# Side-chain swaps in a nanobody against a sulfur carrier protein

The target is the molybdopterin synthase sulfur carrier subunit from Planctomycetota.

Target sequence: MSLPTITIELFGMPRARAGVRELVVSAATVGDALAEVIAKCPTLANVVNADGGLAPQYLLSLDGKRFVSDVSQPLQPGDRLLLLSSDAGG

Starting nanobody: QVQLVESGGGLVQAGGSLRLSCAVSGRLSSNYVAGWFRQAPGKEREFVATIMWSVGTTLYADSVKGRFTISRDTAKNMVFLQMNSLKIEDTALYYCAVLHRGNGKPFDSEGAYDYWGQGTQVTVSS

This is the structural model for those sequences.
């Protein structure tokens, strides 16, 4: 079976650094999707920390329906991940 | 620490329109999620709509799609629910809710939300 086709929507600093509003990648998990994002856009390398997890200054939402942080989270074809800057202040 | 004040409820005839407002005050990150839930007498509280504050992405219950629109005014820290083509079954107490700390629960689940208003009554008459 082929890997799921996933859309990564970029907002805020991720969008500015990548220069595009979205990326299309093939990935079975959130962690693999993030790795594909960095491969396509090295200027986004700071989205993951050294362990491959989501860096704390960022948030991911699955389909705008919940936040996800577990890089082992499975993905399905057509899923959309929204990559946001996390706000440090209240 | 966070306070939510709903307004705009009232009595309206079926087919009419009403606009609810929710004033959000207190200390919140810019990436919170705001939502509207409702509870009719004798029923469980149900999801109506959400908006992700920083990016404007919305989610709607199937029963209100095409009739209700959630929006926000980022300058005023206000969340709105525009309700059109109202039906008698839309009669309920409408709550504003805010998710500040993600707990992995879906945005259409009331358990995802940290803060709740006291509600504003909407009554749709025939």
């Amino acid at each position: 079976m082929s890997l799921p086709t996933i859309t990564i929507e970029l907002f805020g600093m991720p969008r500015a650094r990548a220069g595009v509003r979205e990326l299309v990648v093939s990935a079975a998990t959130v962690g693999d999707a993030l790795a594909e994002v960095i491969a396509k856009c090295p200027t986004l390398a700071n989205v993951v920390n050294a362990d491959g997890g989501l860096a704390p200054q960022y948030l991911l939402s699955l389909d705008g329906k919940r936040f996800v942080s577990d890089v082992s989270q499975p993905l399905q074809p057509g899923d959309r991940l929204l990559l946001l800057s996390s706000d440090a202040g209240g | 620490q966070v306070q939510l004040v709903e307004s705009g409820g009232g009595l309206v005839q079926a087919g009419g329109s009403l606009r609810l407002s929710c004033a959000v005050s207190g200390r919140l990150s810019s990436n919170y999620v705001a939502g509207w839930f409702r509870q009719a007498p004798g029923k469980e509280r149900e999801f109506v709509a959400t908006i992700m504050w920083s990016v404007g992405t919305t989610l709607y219950a199937d029963s209100v799609k095409g009739r209700f629109t959630i929006s926000r005014d980022t300058a005023k820290n206000m969340v709105f629910l525009q309700m059109n083509s109202l039906k008698i079954e839309d009669t309920a107490l409408y709550y504003c809710a805010v998710l500040h700390r993600g707990n992995g629960k879906p945005f259409d689940s009331e358990g995802a939300y940290d803060y709740w208003g006291q509600g504003t009554q909407v009554t749709v008459s025939s």

None of these binders has been made or assayed, so every structure and outcome is a prediction.

## The binding loops along the target's surface

The first mutant carries L28Y and S29Y in CDR1 and ranks level with the starting design, which remains the reference, the best design so far and the parent of each new mutant. Binder L28 has no lasting contact, and its replacement only grazes target G89 and G90. Position 29 brushes target D87 as either serine or tyrosine, so the larger rings find little to hold.

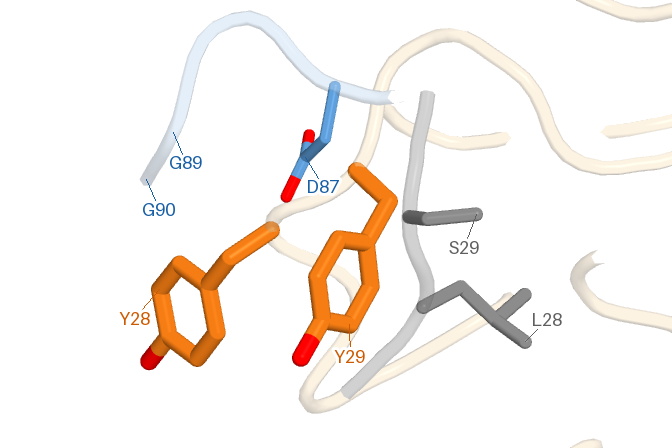
Binder L28Y and S29Y beside target D87, G89 and G90, with old side chains gray, new ones orange and target residues blue. The close-ups each come from a single predicted structure, whose polar contacts are dashed; the text follows the consensus of the predictions, so the two can differ.

P106K, in CDR3, is predicted to bind worse than the reference. The proline skims target K65 and R66, whereas lysine lies against R66, and binder N103 and G104 gain hydrogen bonds to target S69 and F67. Placing a positive charge beside two positive residues plausibly costs more than these contacts return.

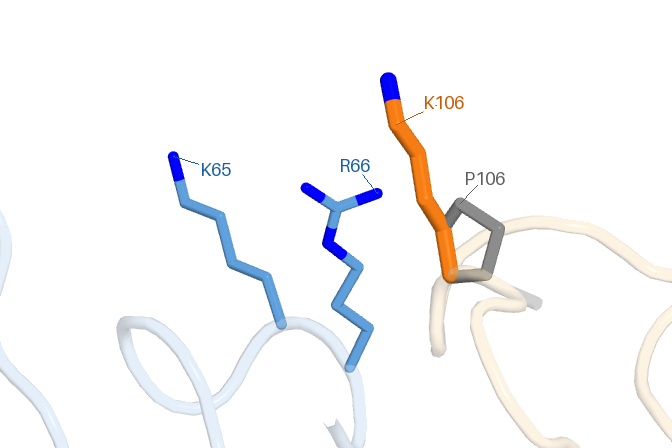
Binder P106K with target K65 and R66.

Combining R27A in CDR1 with L59K in CDR2 lowers the rank. Position 27 has no stable partner in either form. Binder L59 rests against target K65, a contact that lysine gives up, perhaps through charge repulsion. Binder N31 and T57 also lose their packing against target L59 and L82, respectively. The two swaps' effects cannot be separated.

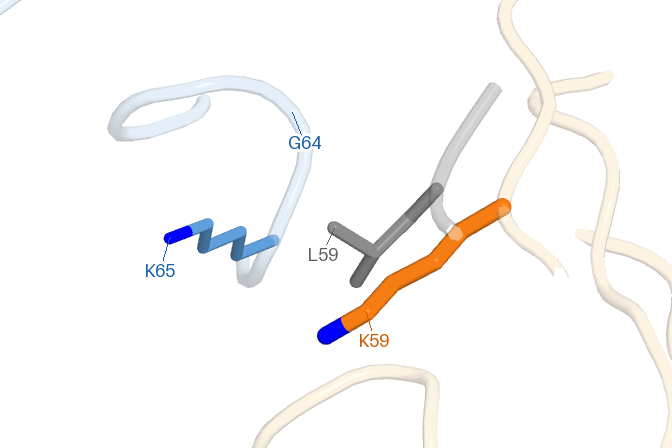
Binder L59K with target G64 and K65.

R27S together with G104P in CDR3 leaves predicted binding about the same. Position 27 still does not engage the target, and proline, like the glycine it replaces, only brushes target R66 and F67. The loop appears to tolerate a stiffer residue here without profiting from it.

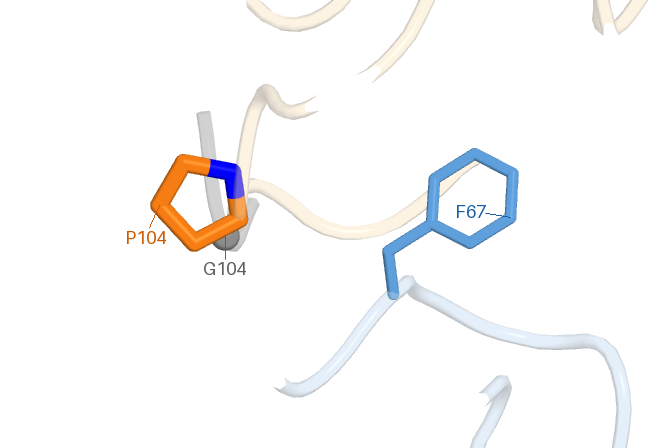
Binder G104P with target F67.

The mutant pairing R27K with F107Y in CDR3 ranks far lower. Binder F107 nestles against target G64, K65, R66 and F67, and its backbone hydrogen-bonds to that of K65. The mutant cannot be placed reliably on the target, so its contacts are unknown. A snug site with no room for tyrosine's hydroxyl is a reasonable guess, although R27K may contribute.

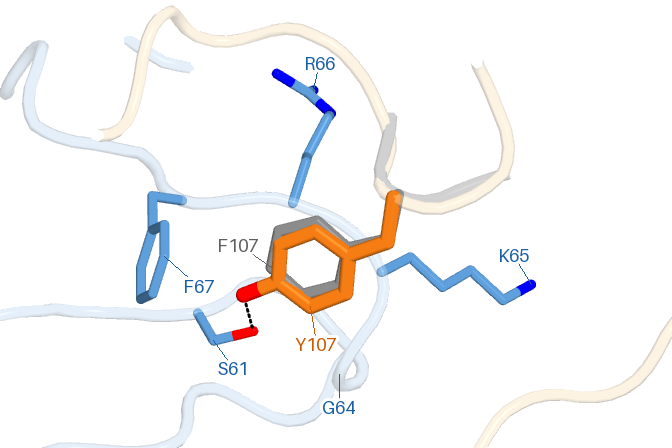
Binder F107Y with target S61, G64, K65, R66 and F67.

## CDR1 and CDR2 against the strands and the D87 loop

T57R, in CDR2, is expected to enhance affinity and becomes the reference. Arginine keeps threonine's contact with target L82 and reaches further to form a salt bridge with target E9. Its long hydrocarbon stem and charged tip suit a site with a leucine and an acid close together, apparently enough to offset the nearby positive charge of target R80.

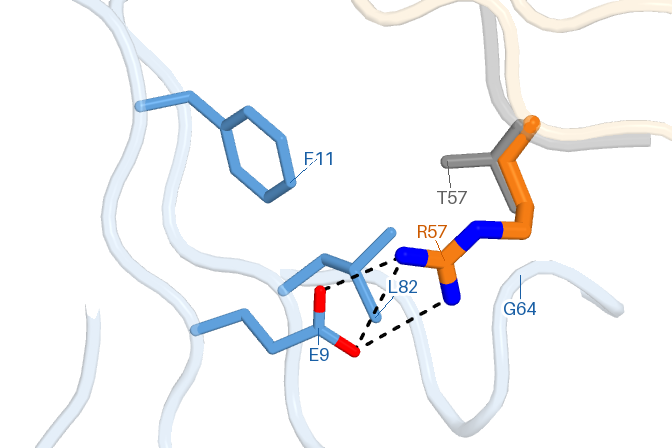
Binder T57R with target E9, F11, G64 and L82.

With V33F in CDR1, the nanobody is predicted to bind far worse. Valine sits against target F67, while the phenylalanine mutant yields no trustworthy bound arrangement. Pairing aromatic rings can be favorable, but it takes space, and this spot probably has room only for something compact.

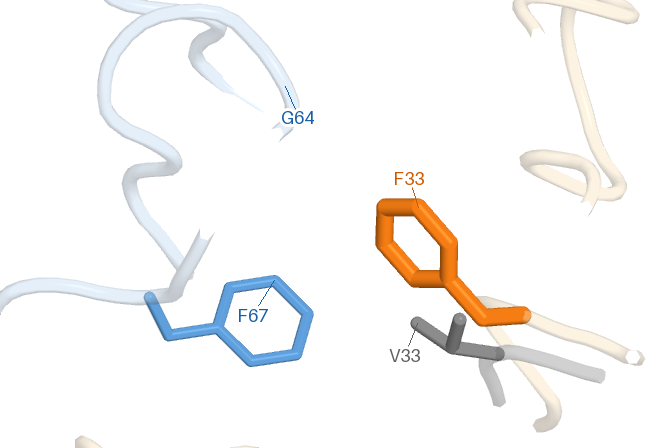
Binder V33F with target G64 and F67.

S30A, also in CDR1, makes no appreciable difference to the rank and is not kept. Serine hydrogen-bonds to target D87 through both backbone and side chain. Alanine retains the backbone bond and leans on D87 instead, suggesting that the hydroxyl is dispensable in this setting.

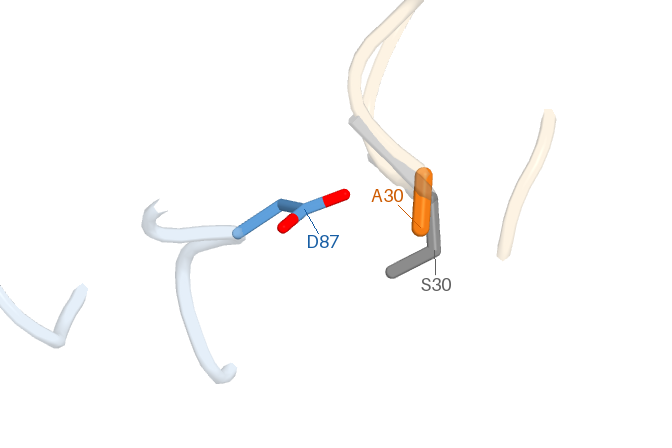
Binder S30A with target D87.

V55F, in CDR2, is expected to reduce affinity sharply. Valine contacts target F11, and phenylalanine contacts both F11 and L84. The added hydrophobic contact does not explain the drop, though the ring may be too bulky to settle without strain.

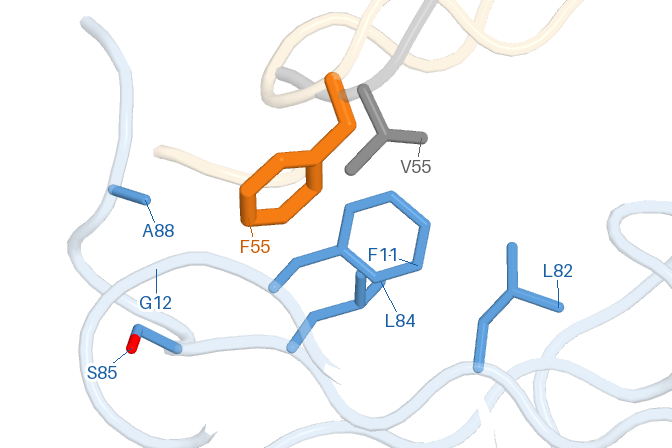
Binder V55F with target residues including F11, L82 and L84.

V55Y ranks far below the reference as well. Tyrosine extends valine's contact with target F11 to L84 and hydrogen-bonds to the backbone of target S85. Meanwhile, binder M52 loses contact with target G64, and binder R57 no longer sits close to target R80. These shifts hint that a ring at 55 displaces its neighbors.

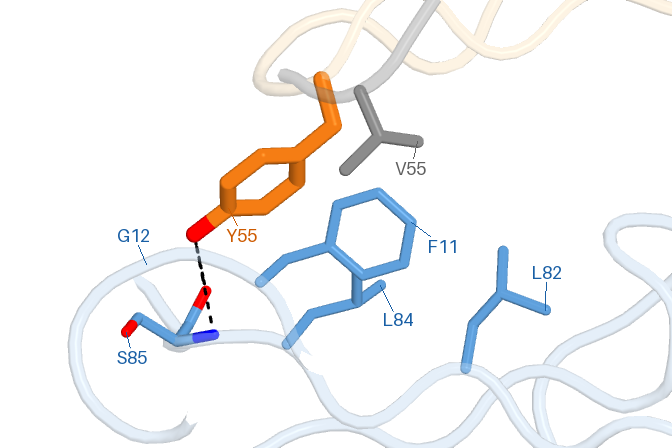
Binder V55Y with target residues including F11, L84 and S85.

Y32N in CDR1 plus V55I gives a mutant predicted to bind better, and both swaps join T57R in the reference. Position 32 holds no persistent target contact before or after. Isoleucine keeps target F11 and adds L84, as the rings do, but with only one more carbon than valine.

Binder S30 gains hydrogen bonds to the target backbone at S85 and D87, binder N31 trades a bond to target S85 for one to S86, and binder M52 loses target G64 and L82. Modest growth at 55 may suit this hydrophobic patch, but Y32N could also help by reshaping CDR1.

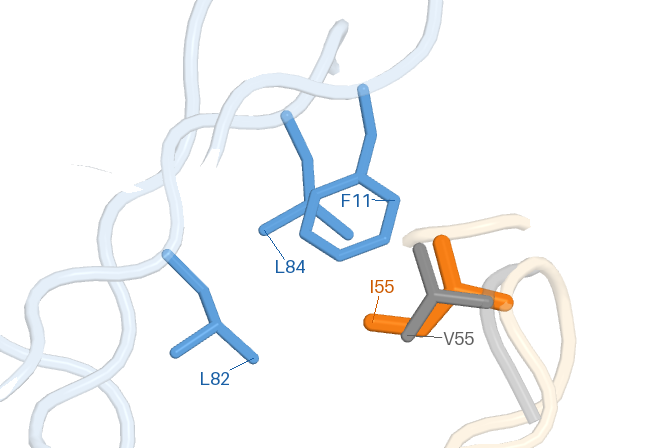
Binder V55I with target F11, L82 and L84.

## The K65–F67 strand and the rim of the interface

G104D and P106E, both in CDR3, together rank higher and are carried into the reference. The original glycine and proline only skim the target. Aspartate finds no regular partner, but glutamate lies along target R66 and forms a salt bridge with it. Binder R101 now meets target L59 and F67, while binder N31 loses target L59 and S86.

Acidic residues plausibly complement this basic patch, which fits the lower rank of P106K, though neither swap is tested alone.

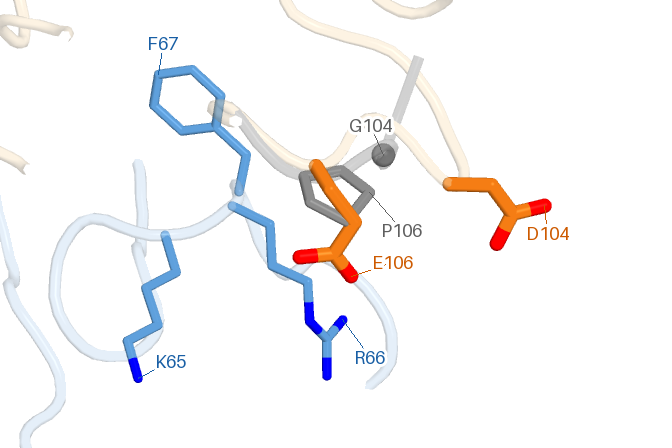
Binder G104D and P106E with target K65, R66 and F67.

Introducing S29F in CDR1 and S54F in CDR2 is expected to reduce affinity. At 29, a light touch on target D87 and A88 becomes fuller contact extending to G89. At 54, serine grazes target L84, but phenylalanine has no settled partner. Binder R101 also leaves target L59 and F67, although binder N31 regains that leucine and binder R57 pairs with target D63. The lost R101 packing or an unburied ring may outweigh the gains.

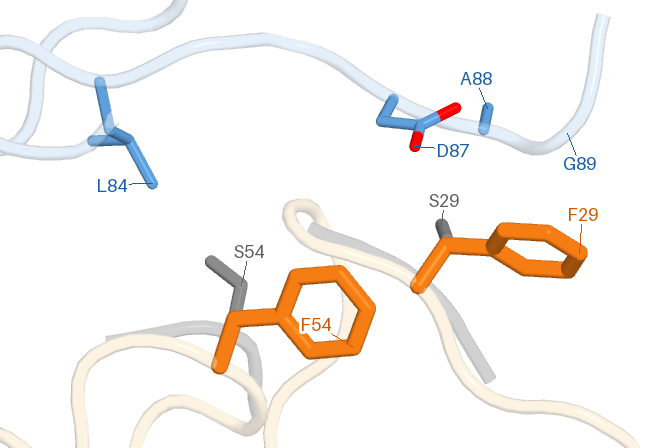
Binder S29F and S54F with target L84, D87, A88 and G89.

E106W, in CDR3, ranks on a par with the reference, so glutamate stays. Tryptophan gives up the salt bridge to target R66 but spreads across K65 and R66. Elsewhere, binder R57 gains a salt bridge with target D63 and binder I55 loses target L84. The bridge at 106 therefore seems replaceable, perhaps because aromatic rings also interact well with lysine and arginine.

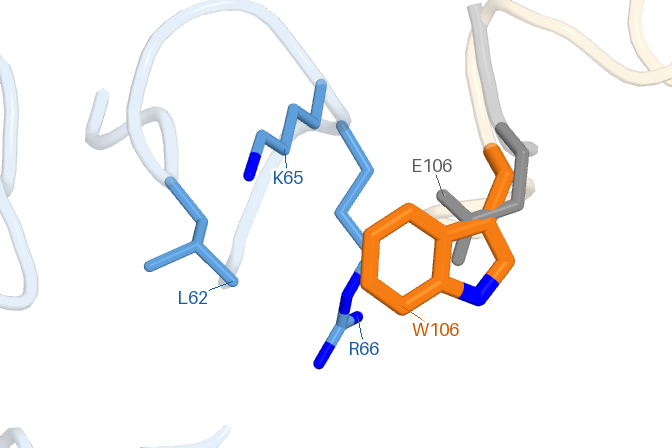
Binder E106W with target L62, K65 and R66.

Predicted affinity is essentially unchanged by K105R in CDR3, and the reference stands. Lysine brushes target K65, R66 and F67, and arginine brushes just K65 and R66, so the same charge stays at the margin. The bridge between binder R57 and target D63 appears again, without evident benefit.

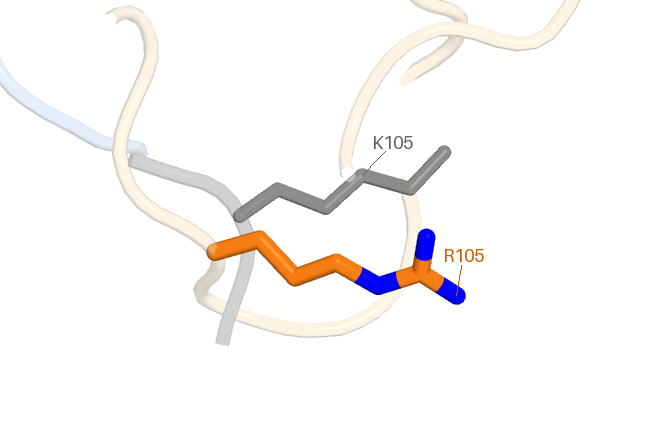
Binder K105R, with no target residue near enough to draw.

F107K, in CDR3, is predicted to bind far worse. Phenylalanine fits against the target from G64 to F67, whereas the lysine mutant has no dependable placement. A flexible, charged chain is probably a poor substitute for a flat nonpolar ring, especially beside target K65 and R66. Together with the F107Y-containing mutant, this suggests a selective site.

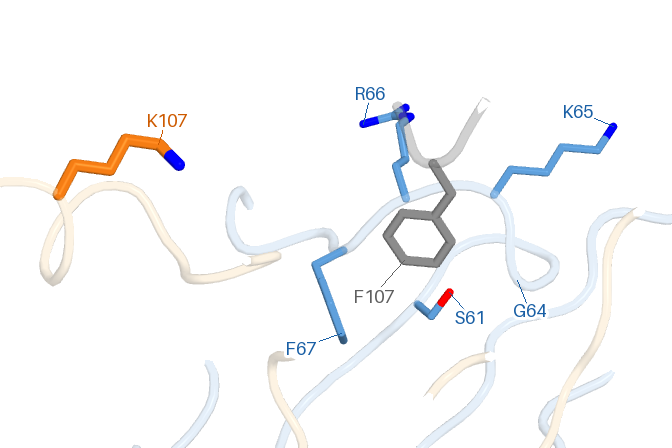
Binder F107K laid onto the earlier design's pose, with target S61, G64, K65, R66 and F67.

## The interface as a whole

The best design overall carries Y32N, V55I, T57R, G104D and P106E. It ranks far higher than the starting nanobody, and its interface is predicted with confidence.

Final nanobody: QVQLVESGGGLVQAGGSLRLSCAVSGRLSSNNVAGWFRQAPGKEREFVATIMWSIGRTLYADSVKGRFTISRDTAKNMVFLQMNSLKIEDTALYYCAVLHRGNDKEFDSEGAYDYWGQGTQVTVSS

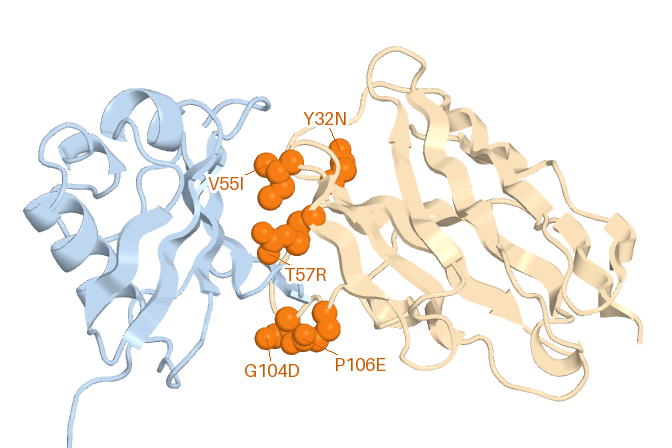
The final complex, with the target pale blue, the binder pale orange and side chains that differ from the start as orange spheres.

The predictions favor a closely fitted hydrophobic center. Binder F107 lies against the target's G64–F67 stretch, compact binder V33 meets target F67, and binder M52 and L59 add packing against target F67 and K65, respectively. The target's F11, L82 and L84 patch suits a branched aliphatic residue such as isoleucine at binder position 55.

Around that center, they favor arginine at binder position 57 to reach target E9, and an acidic CDR3 near target R66, although tryptophan serves about as well as glutamate at 106. Binder position 30 holds target D87 through its backbone and tolerates serine or alanine.

They disfavor aromatic rings at binder positions 33 and 55, lysine at 106 or 107, and possibly tyrosine at 107 and lysine at 59. The paired aromatic swaps at the rim, involving 28, 29 and 54, bring no predicted gain. On this target, matching size and charge appears to matter more than adding contacts.